A tyrosine on a beta strand, with a lysine and a phenylalanine just before it, is our landmark on today's target, a bacterial lactoylglutathione lyase-like lyase. Our binder is a nanobody, whose three variable loops are CDR1, CDR2 and CDR3.

Here is the target: MEIKKILTRLYVNDINTAIEFYKKLLNQDCDLRFKYTEMNLELAQIGNILILGGNHEALKPFKDTKATFLVDSVIEFREFLLKNDAVIVRDLKKVPTGMNLTVKHLDGTIVEYVEHKNINS

And here is the starting nanobody: QVQLVESGGGLVQPGGSLRLSCAASGFTLSDFPVNWYRQVPGQGLEWVTSINTGGKTEYADSVKGRFTVSRDNPKSTVSLQMNSLKPEDTGVYYCMAVLDWKGGKGHWGQGTQVTVSS

Structure prediction before any mutation:
Amino acid sequence: MEIKKILTRLYVNDINTAIEFYKKLLNQDCDLRFKYTEMNLELAQIGNILILGGNHEALKPFKDTKATFLVDSVIEFREFLLKNDAVIVRDLKKVPTGMNLTVKHLDGTIVEYVEHKNINS
Amino acid sequence: QVQLVESGGGLVQPGGSLRLSCAASGFTLSDFPVNWYRQVPGQGLEWVTSINTGGKTEYADSVKGRFTVSRDNPKSTVSLQMNSLKPEDTGVYYCMAVLDWKGGKGHWGQGTQVTVSS
Repeated sequence: MEIKKILTRLYVNDINTAIEFYKKLLNQDCDLRFKYTEMNLELAQIGNILILGGNHEALKPFKDTKATFLVDSVIEFREFLLKNDAVIVRDLKKVPTGMNLTVKHLDGTIVEYVEHKNINS
Repeated sequence: QVQLVESGGGLVQPGGSLRLSCAASGFTLSDFPVNWYRQVPGQGLEWVTSINTGGKTEYADSVKGRFTVSRDNPKSTVSLQMNSLKPEDTGVYYCMAVLDWKGGKGHWGQGTQVTVSS
């Protein structure tokens, strides 16, 4: 069981201002930026920060999730989390890039666990 | 094995047109939203346009009305039609497939040069 990376989710109304601020704060470029028009959102990643930008209504369905944990095995983490008083919010879901799991931790924090397929040579 | 390749760049005079193509191999591009970015000399990476899996599009204000993005899902390609080109449009254009926005994963092409010069 290994956590490979933690992405902190930030929810903002003005993504352009947030990107400028976090680029300067972290001294890093924005390495992912994307308009998600179906959800009226814009997204950006700078280092370990994932920013979702939109108005209040667009953000509302997503604001409860505080982080993404990139892990080696969502199945192993699922087993561990259930033994440690966590509650499944959205169970295992296969996606083209791997597998996802959304869990509420015992303290009420909602986290999405993500496993990516290893496409290494 | 997984590749995303841009093509169609070149030298064009102001007011001219170019059609860029973004082709995927090793994965099904129709499963993913696609973005176009450009690297302008002396500036950072700039978002240009997006097209989602259902064909809905969005454009940066600087290109709206001049650029049109489209996708051909059977061919696993996305195209960017660029009309009324200006010297300010000069740069390296990249397509990027959004593989997992929740995990921050995207796949980038290597870029194609567009030069708009009189």

We number each chain sequentially, without an antibody numbering scheme. Every structure and outcome comes from computer prediction, with no assay behind it. Each trial changes the binder and is compared with the current lead, the best design so far. For now that is the starting nanobody, which the model cannot place reliably on the target.

## Trial 1: S50K and G104S

Here's the takeaway for S50K in CDR2 with G104S in CDR3: predicted binding deteriorates. We add a long, positive side chain to one loop and give up a flexible glycine in the other. Neither design has a dependable pose, so contacts cannot tell us why.

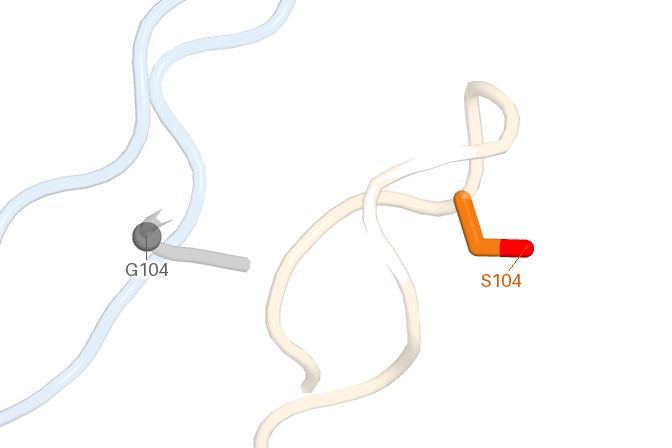
G104S, with the old binder laid onto the new pose, the old side chain gray and the new one orange; target residues would be blue, but none is close enough to draw. Here and below, any dashes link polar atoms that lie close in one sampled model; the text goes by what most predictions agree on, which may be fewer bonds.

## Trial 2: N35K and G103D

Summary for N35K in CDR1 with G103D in CDR3: a predicted setback. Two neutral positions take on opposite charges, but the binder's placement stays uncertain, and we cannot pin the result on either.

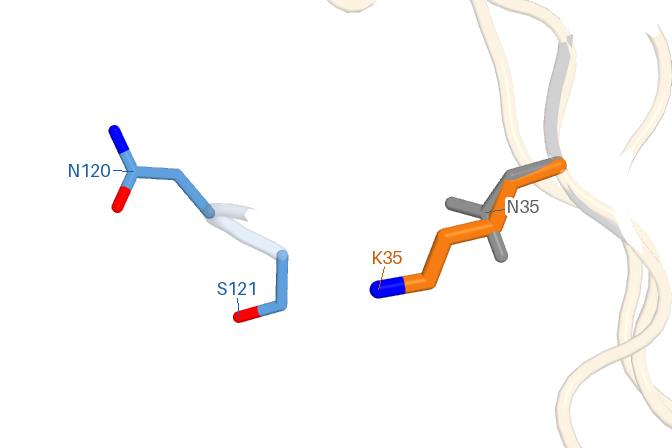
N35K near target N120 and S121, with the old binder laid onto the new pose.

## Trial 3: G104R

G104R in the binder is expected to lower affinity for the target. Arginine brings bulk and charge to CDR3, and both replacements of this glycine have now appeared in losing designs. The loop may need its flexibility, though we have no trustworthy pose to check.

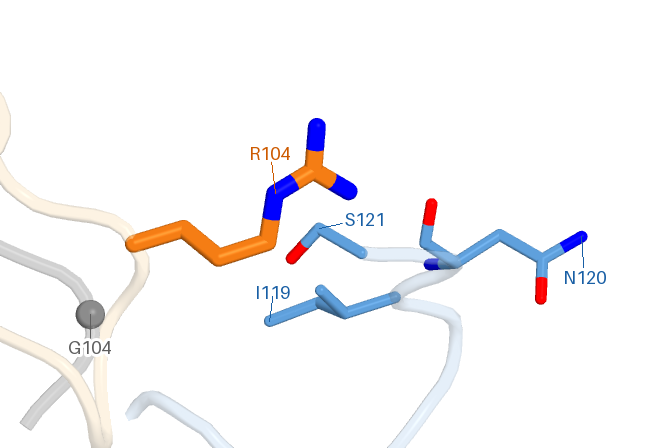
G104R near target I119, N120 and S121, with the old binder laid onto the new pose.

## Trial 4: P33R

Here's the takeaway for P33R: modelled binding deteriorates. Replacing proline frees the CDR1 backbone and adds a positive charge. The complex remains too uncertain to explain the result, and the starting design is still the current lead.

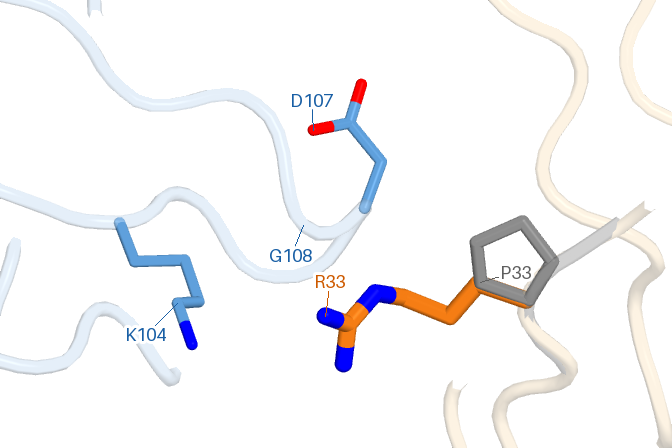
P33R near target K104, D107 and G108, with the old binder laid onto the new pose.

## Trial 5: K102R and K105Y

Summary for K102R with K105Y, both in CDR3: a predicted improvement. We now have a pose we can read. Binder R102 forms a salt bridge with target E112 and a backbone hydrogen bond with target T68, although it also lies against target R90 and near K93, both positive like itself. Binder Y105 rests against target H116 and I119.

Arginine's flat, charged tip suits a carboxylate, and tyrosine offers a broad ring where lysine offered a flexible chain. Either could be helping, and both go into the current lead.

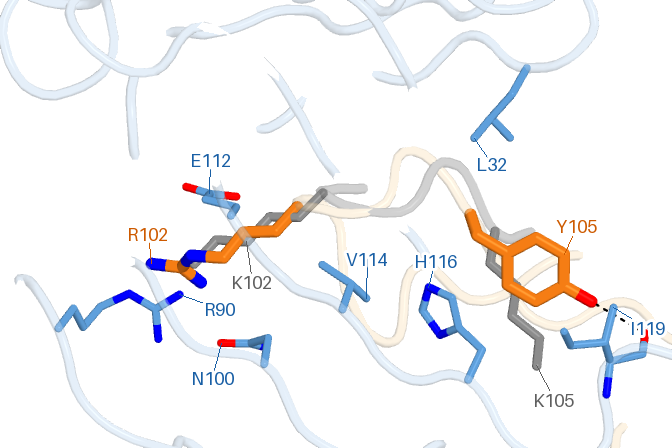
K102R and K105Y among target L32, R90, N100, E112, V114, H116 and I119.

## Trial 6: G103S

G103S in the binder is expected to raise affinity for the target. The CDR3 glycine only skims the surface, whereas serine hydrogen-bonds to target H116. Binder D100 also bonds to H116, giving up its contacts with target V95 and N100, and binder R102 stops pressing against target R90.

This change comes alone, so it earns the credit, plausibly because a small hydroxyl reaches the histidine without crowding the loop. S103 joins the current lead.

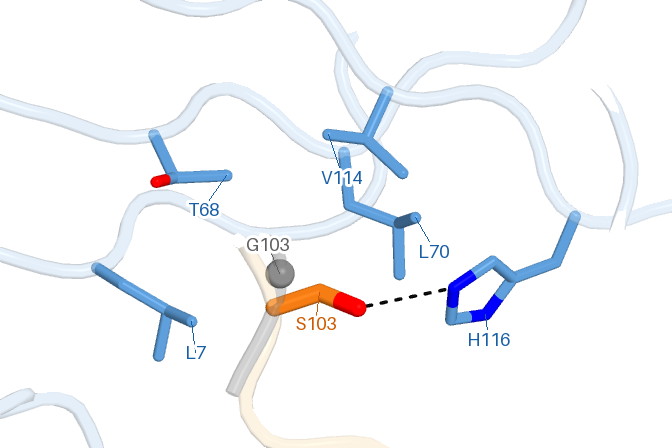
G103S among target L7, T68, L70, V114 and H116.

## Trial 7: R102K and G104R

Here's the takeaway for R102K with G104R: predicted binding deteriorates sharply. The model can no longer place the binder reliably, so we lose sight of R102's links to target T68 and E112. Lysine keeps the charge but lacks arginine's spread of hydrogen-bond donors. Meanwhile, a large side chain may not fit where binder G104 skims target L32, Q45 and L50. G104R has already lost on its own, so we cannot simply blame the lysine.

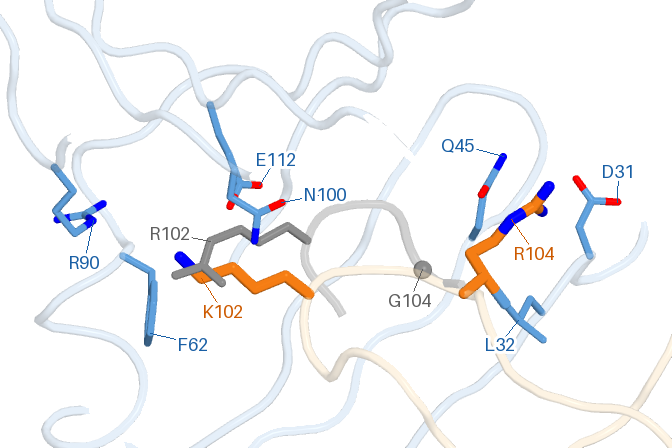
R102K and G104R among target D31, L32, Q45, F62, R90, N100 and E112.

## Trial 8: R102P and S103G

Summary for R102P with S103G: a major predicted setback. Again the pose becomes uncertain. Glycine removes the hydroxyl that reaches target H116, but the trial 5 design has that glycine and a readable pose. Proline is the only difference between those two designs. It cannot form the salt bridge with target E112, and its constrained backbone, lacking an amide hydrogen, may also disrupt the bond to target T68.

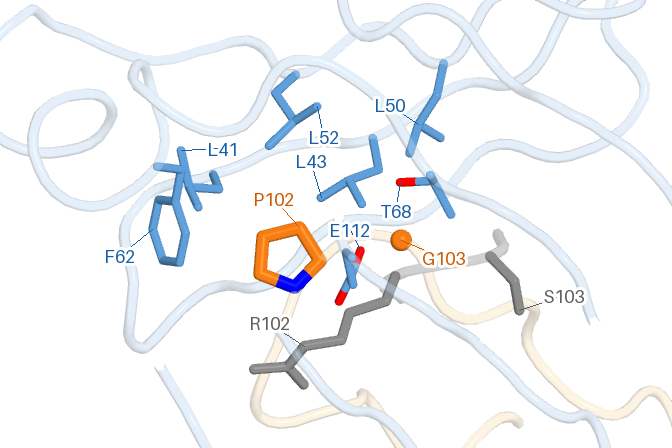
R102P and S103G among target L41, L43, L50, L52, F62, T68 and E112.

## Trial 9: N52S and G106V

N52S in CDR2 with G106V in CDR3 is expected to raise affinity for the target substantially. Serine gives up the asparagine's hydrogen bond to target T37 but stays against E38. Valine settles onto target L32, which glycine only grazes, making a natural hydrophobic pairing.

The surroundings shift too. Binder V2 and F27 take over from Y105 against target I119, binder D31 replaces F27 at target P96, and binder L99 leaves target T97. The valine contact is an attractive explanation, but neither change is tested alone. Both enter the current lead.

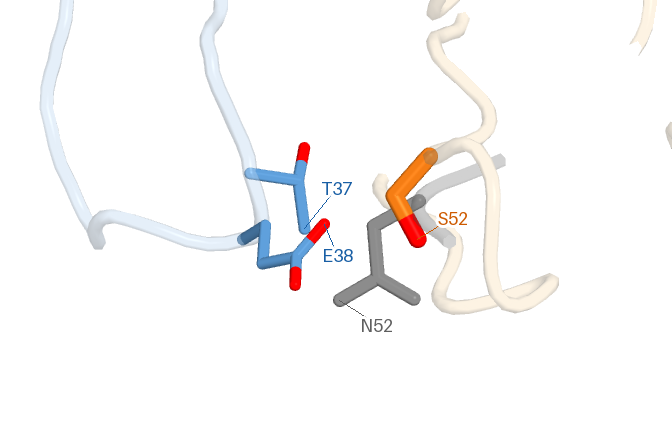
N52S beside target T37 and E38.

## Trial 10: E58H and R102I

Here's the takeaway for E58H in CDR2 with R102I in CDR3: modelled binding deteriorates sharply. Histidine keeps the hydrogen bond to target T37 but loses the glutamate's salt bridge with target K35. Isoleucine keeps the backbone bond to target T68 and still touches E112 and V114, but has no charge to pair with E112. Binder W101 also slips away from target R9. The lost charge pairs are a likely cause, though we cannot divide the cost between them.

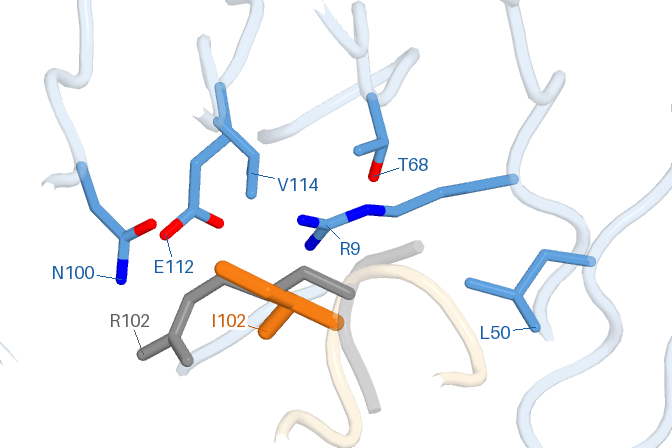
R102I among target R9, L50, T68, N100, E112 and V114.

## Trial 11: N35D

Summary for N35D: a large predicted setback. Binder N35, in CDR1, hydrogen-bonds to the backbone of target K35, and so does aspartate. The visible loss is nearby, in the bond from binder S50 to target T37. That hardly explains so large a drop. Perhaps a negative charge is costly to bury here, or the amide's ability to donate hydrogen bonds matters.

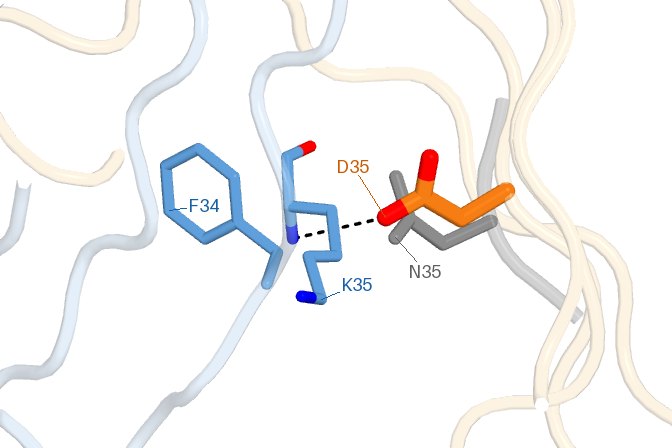
N35D beside target F34 and K35.

## Trial 12: N35Q

N35Q in the binder is expected to lower affinity for the target substantially. Glutamine keeps both the neutral amide and the bond to the backbone of target K35. Yet binder E58 loses its salt bridge with K35, and binder K56 comes off target T37. One extra carbon may be enough to displace the neighbors. Together with aspartate, this suggests that both length and chemistry count here.

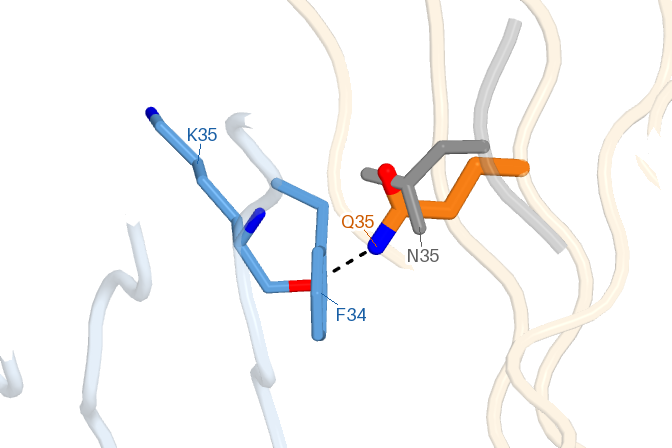
N35Q beside target F34 and K35.

## Trial 13: T53Y and D100M

Here's the takeaway for T53Y in CDR2 with D100M in CDR3: predicted binding deteriorates markedly. Tyrosine trades the threonine's hydrogen bond with target E38 for surface contact with Y36 and E38. Methionine nestles against target G98 and V114, where aspartate makes only light contact with the surface.

Binder L99 gains a hold on target T97 and binder W101 reaches target L52, but binder D31 and F32 both leave target P96. The added bulk may be shifting CDR1 out of place. Notice that new contacts need not make a better design.

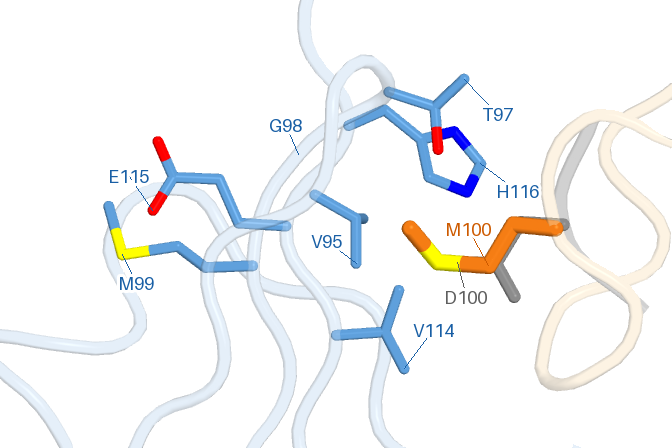
D100M among target V95, T97, G98, M99, V114, E115 and H116.

## Trial 14: S52R and Y105Q

Summary for S52R with Y105Q: a severe predicted setback. Locally, both look productive. Arginine stays against target E38 and bonds to the backbone of T37. Glutamine leaves target T97 but lies along V95, V114 and H116, bonding to N100 and the backbone of E115.

Farther out, binder V2 and F27 lose target I119, and binder Y37 switches its hydrogen bond from the backbone of target R33 to that of K35. The new bonds may come at the price of a poorer overall seating.

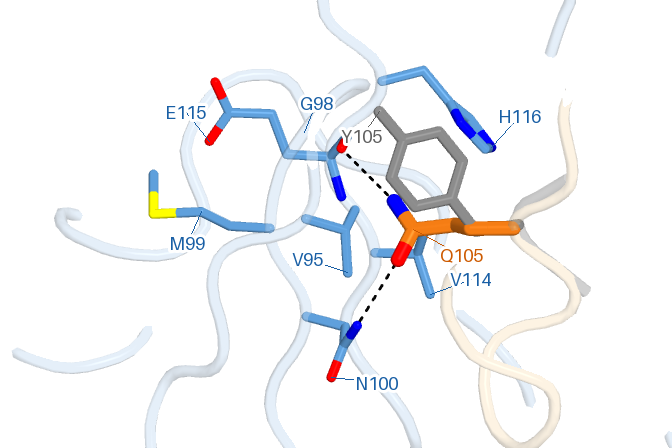
Y105Q among target V95, G98, M99, N100, V114, E115 and H116, with the old binder laid onto the new pose.

## Trial 15: K56R and Y105N

K56R in CDR2 with Y105N in CDR3 is expected to lower affinity for the target considerably. Lysine lies against target T37 and hydrogen-bonds to N40, whereas arginine, despite the same charge, merely brushes E38. Asparagine bonds to target H116 but loses the tyrosine's contact with T97. Binder S50 also loses its bond to target T37, and binder W101 exchanges target M39 for L52. With both loops disturbed, either change could be responsible.

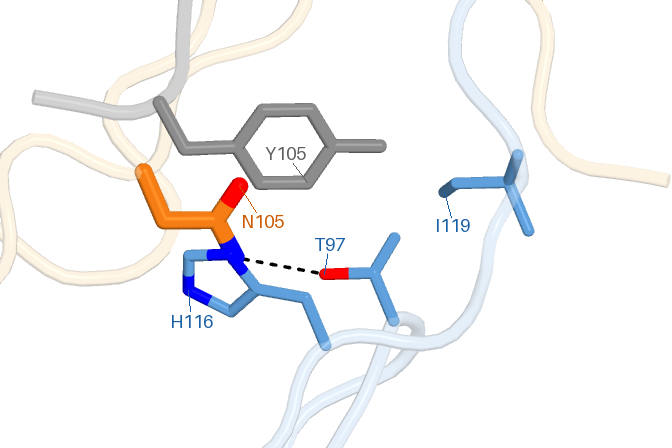
Y105N beside target T97, H116 and I119.

## Trial 16: N35T and T53I

Here's the takeaway for N35T with T53I: modelled binding deteriorates steeply. Threonine at 35 fails to bond to the backbone of target K35, and isoleucine at 53 has no hydroxyl to offer target E38. Binder S50 loses its bond to target T37, and binder V98 leaves target Y36. These losses all fall along one short stretch of the target, suggesting that it needs precisely placed polar partners.

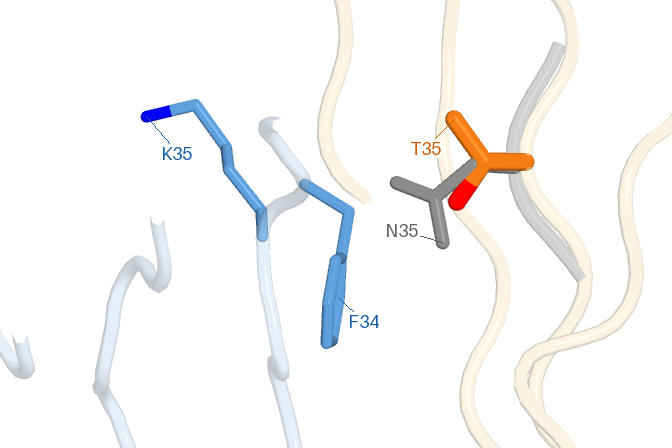
N35T beside target F34 and K35.

## Trial 17: S50W and W101Y

Summary for S50W in CDR2 with W101Y in CDR3: a major predicted setback. No dependable pose survives. In the current lead, binder S50 bonds to target T37, while binder W101 sits in a largely hydrophobic pocket lined by target R9, F34, Y36, M39, L43 and F62. Tryptophan may be too large for the first site, and tyrosine may fill the second poorly. This pair cannot separate those ideas.

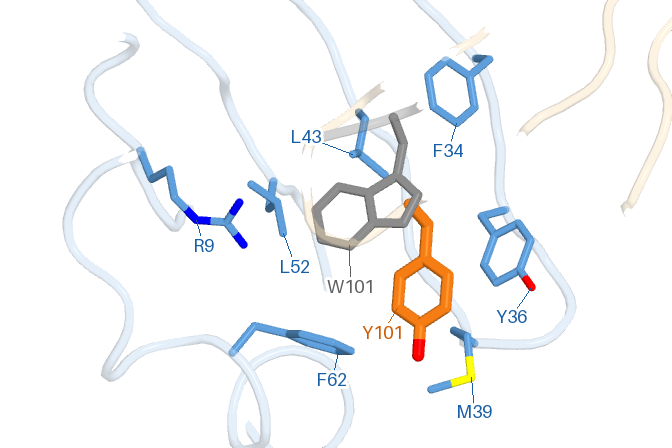
W101Y among target R9, F34, Y36, M39, L43, L52 and F62.

## Trial 18: S50A and R102Y

S50A with R102Y in the binder is expected to lower affinity for the target. Alanine loses the hydrogen bond to target T37. Tyrosine loses the salt bridge with target E112, but preserves the backbone bond to T68 and contact with E112 and V114, while adding a bond to target N100. Binder K56 picks up the backbone of target T37. These substitute bonds may cushion the loss, but the current lead stays ahead.

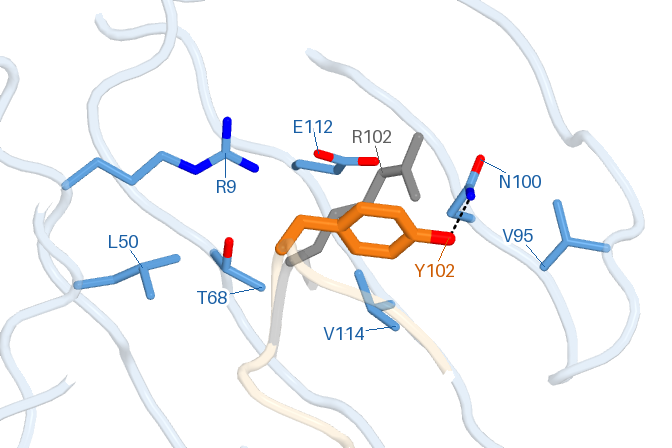
R102Y among target R9, L50, T68, V95, N100, E112 and V114.

## Trial 19: F32L and Y105V

Here's the takeaway for F32L in CDR1 with Y105V in CDR3: predicted binding deteriorates. Phenylalanine covers target P96 and T97, but leucine finds no lasting contact. Valine only grazes target H116, where tyrosine spans T97 and H116. Binder L99 and D100 move onto target T97, while binder F27 and D31 lose target I119 and P96, respectively. Smaller hydrophobic side chains seem to lack the reach of the rings, though we see the two changes only together.

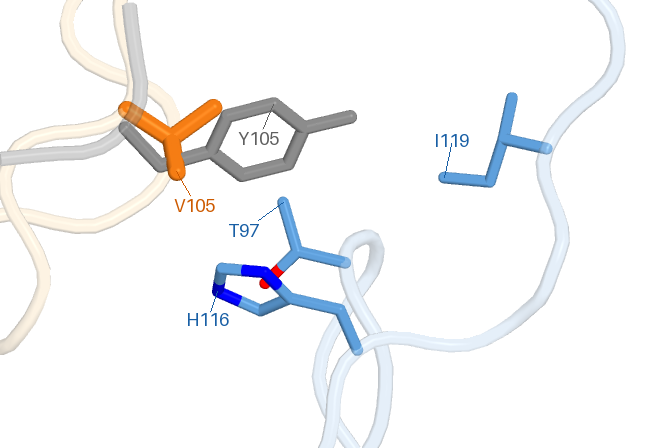
Y105V beside target T97, H116 and I119.

## What this target asks of a binder

The best design overall comes from trial 9 and carries N52S, K102R, G103S, K105Y and G106V. It is predicted to bind far better than the start, with a confidently modelled interface.

Here is its sequence: QVQLVESGGGLVQPGGSLRLSCAASGFTLSDFPVNWYRQVPGQGLEWVTSISTGGKTEYADSVKGRFTVSRDNPKSTVSLQMNSLKPEDTGVYYCMAVLDWRSGYVHWGQGTQVTVSS

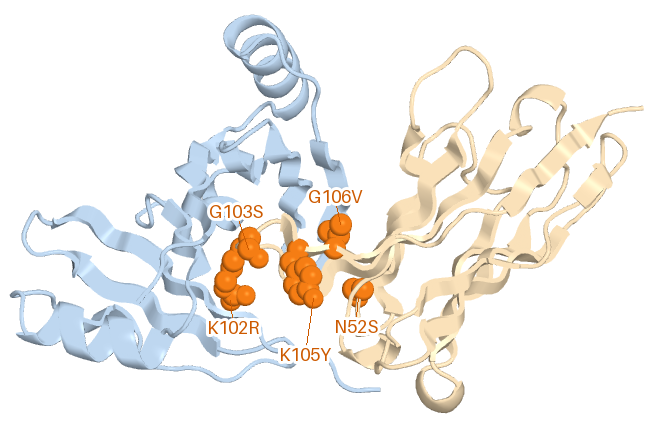
The whole final complex, with the target pale blue, the binder pale orange and the side chains that differ from the start as orange spheres.

The predictions favor a CDR3 that combines hydrophobic contact with a few well-placed polar groups. Binder W101 fills the pocket beside target Y36, our landmark tyrosine, while binder M96 and V98 cover target F34. Arginine at 102 pairs with target E112, a small hydroxyl at 103 reaches target H116, and valine at 106 meets target L32. Aromatic rings at binder 32 and 105 cover target P96, T97 and H116, with binder V2, F27 and L99 around target I119.

Along target R33 to N40, the predictions favor exact polar partners. The binder offers Y37 and N35 to the strand's backbone, small hydroxyls at 50 and 53 to T37 and E38, lysine at 56 to N40, and glutamate at 58 to K35, with a compact serine at 52.

The firmest evidence, from designs that differ at a single position, supports keeping binder N35 and S103 and avoiding proline at 102, with P33 and G104 also preferred over arginine in the starting design. The paired changes argue more tentatively against adding bulk at 50, 52 or 53, shrinking the aromatic rings, or giving up the salt bridges. Above all, the predictions warn against buying a new local contact at the cost of those around it.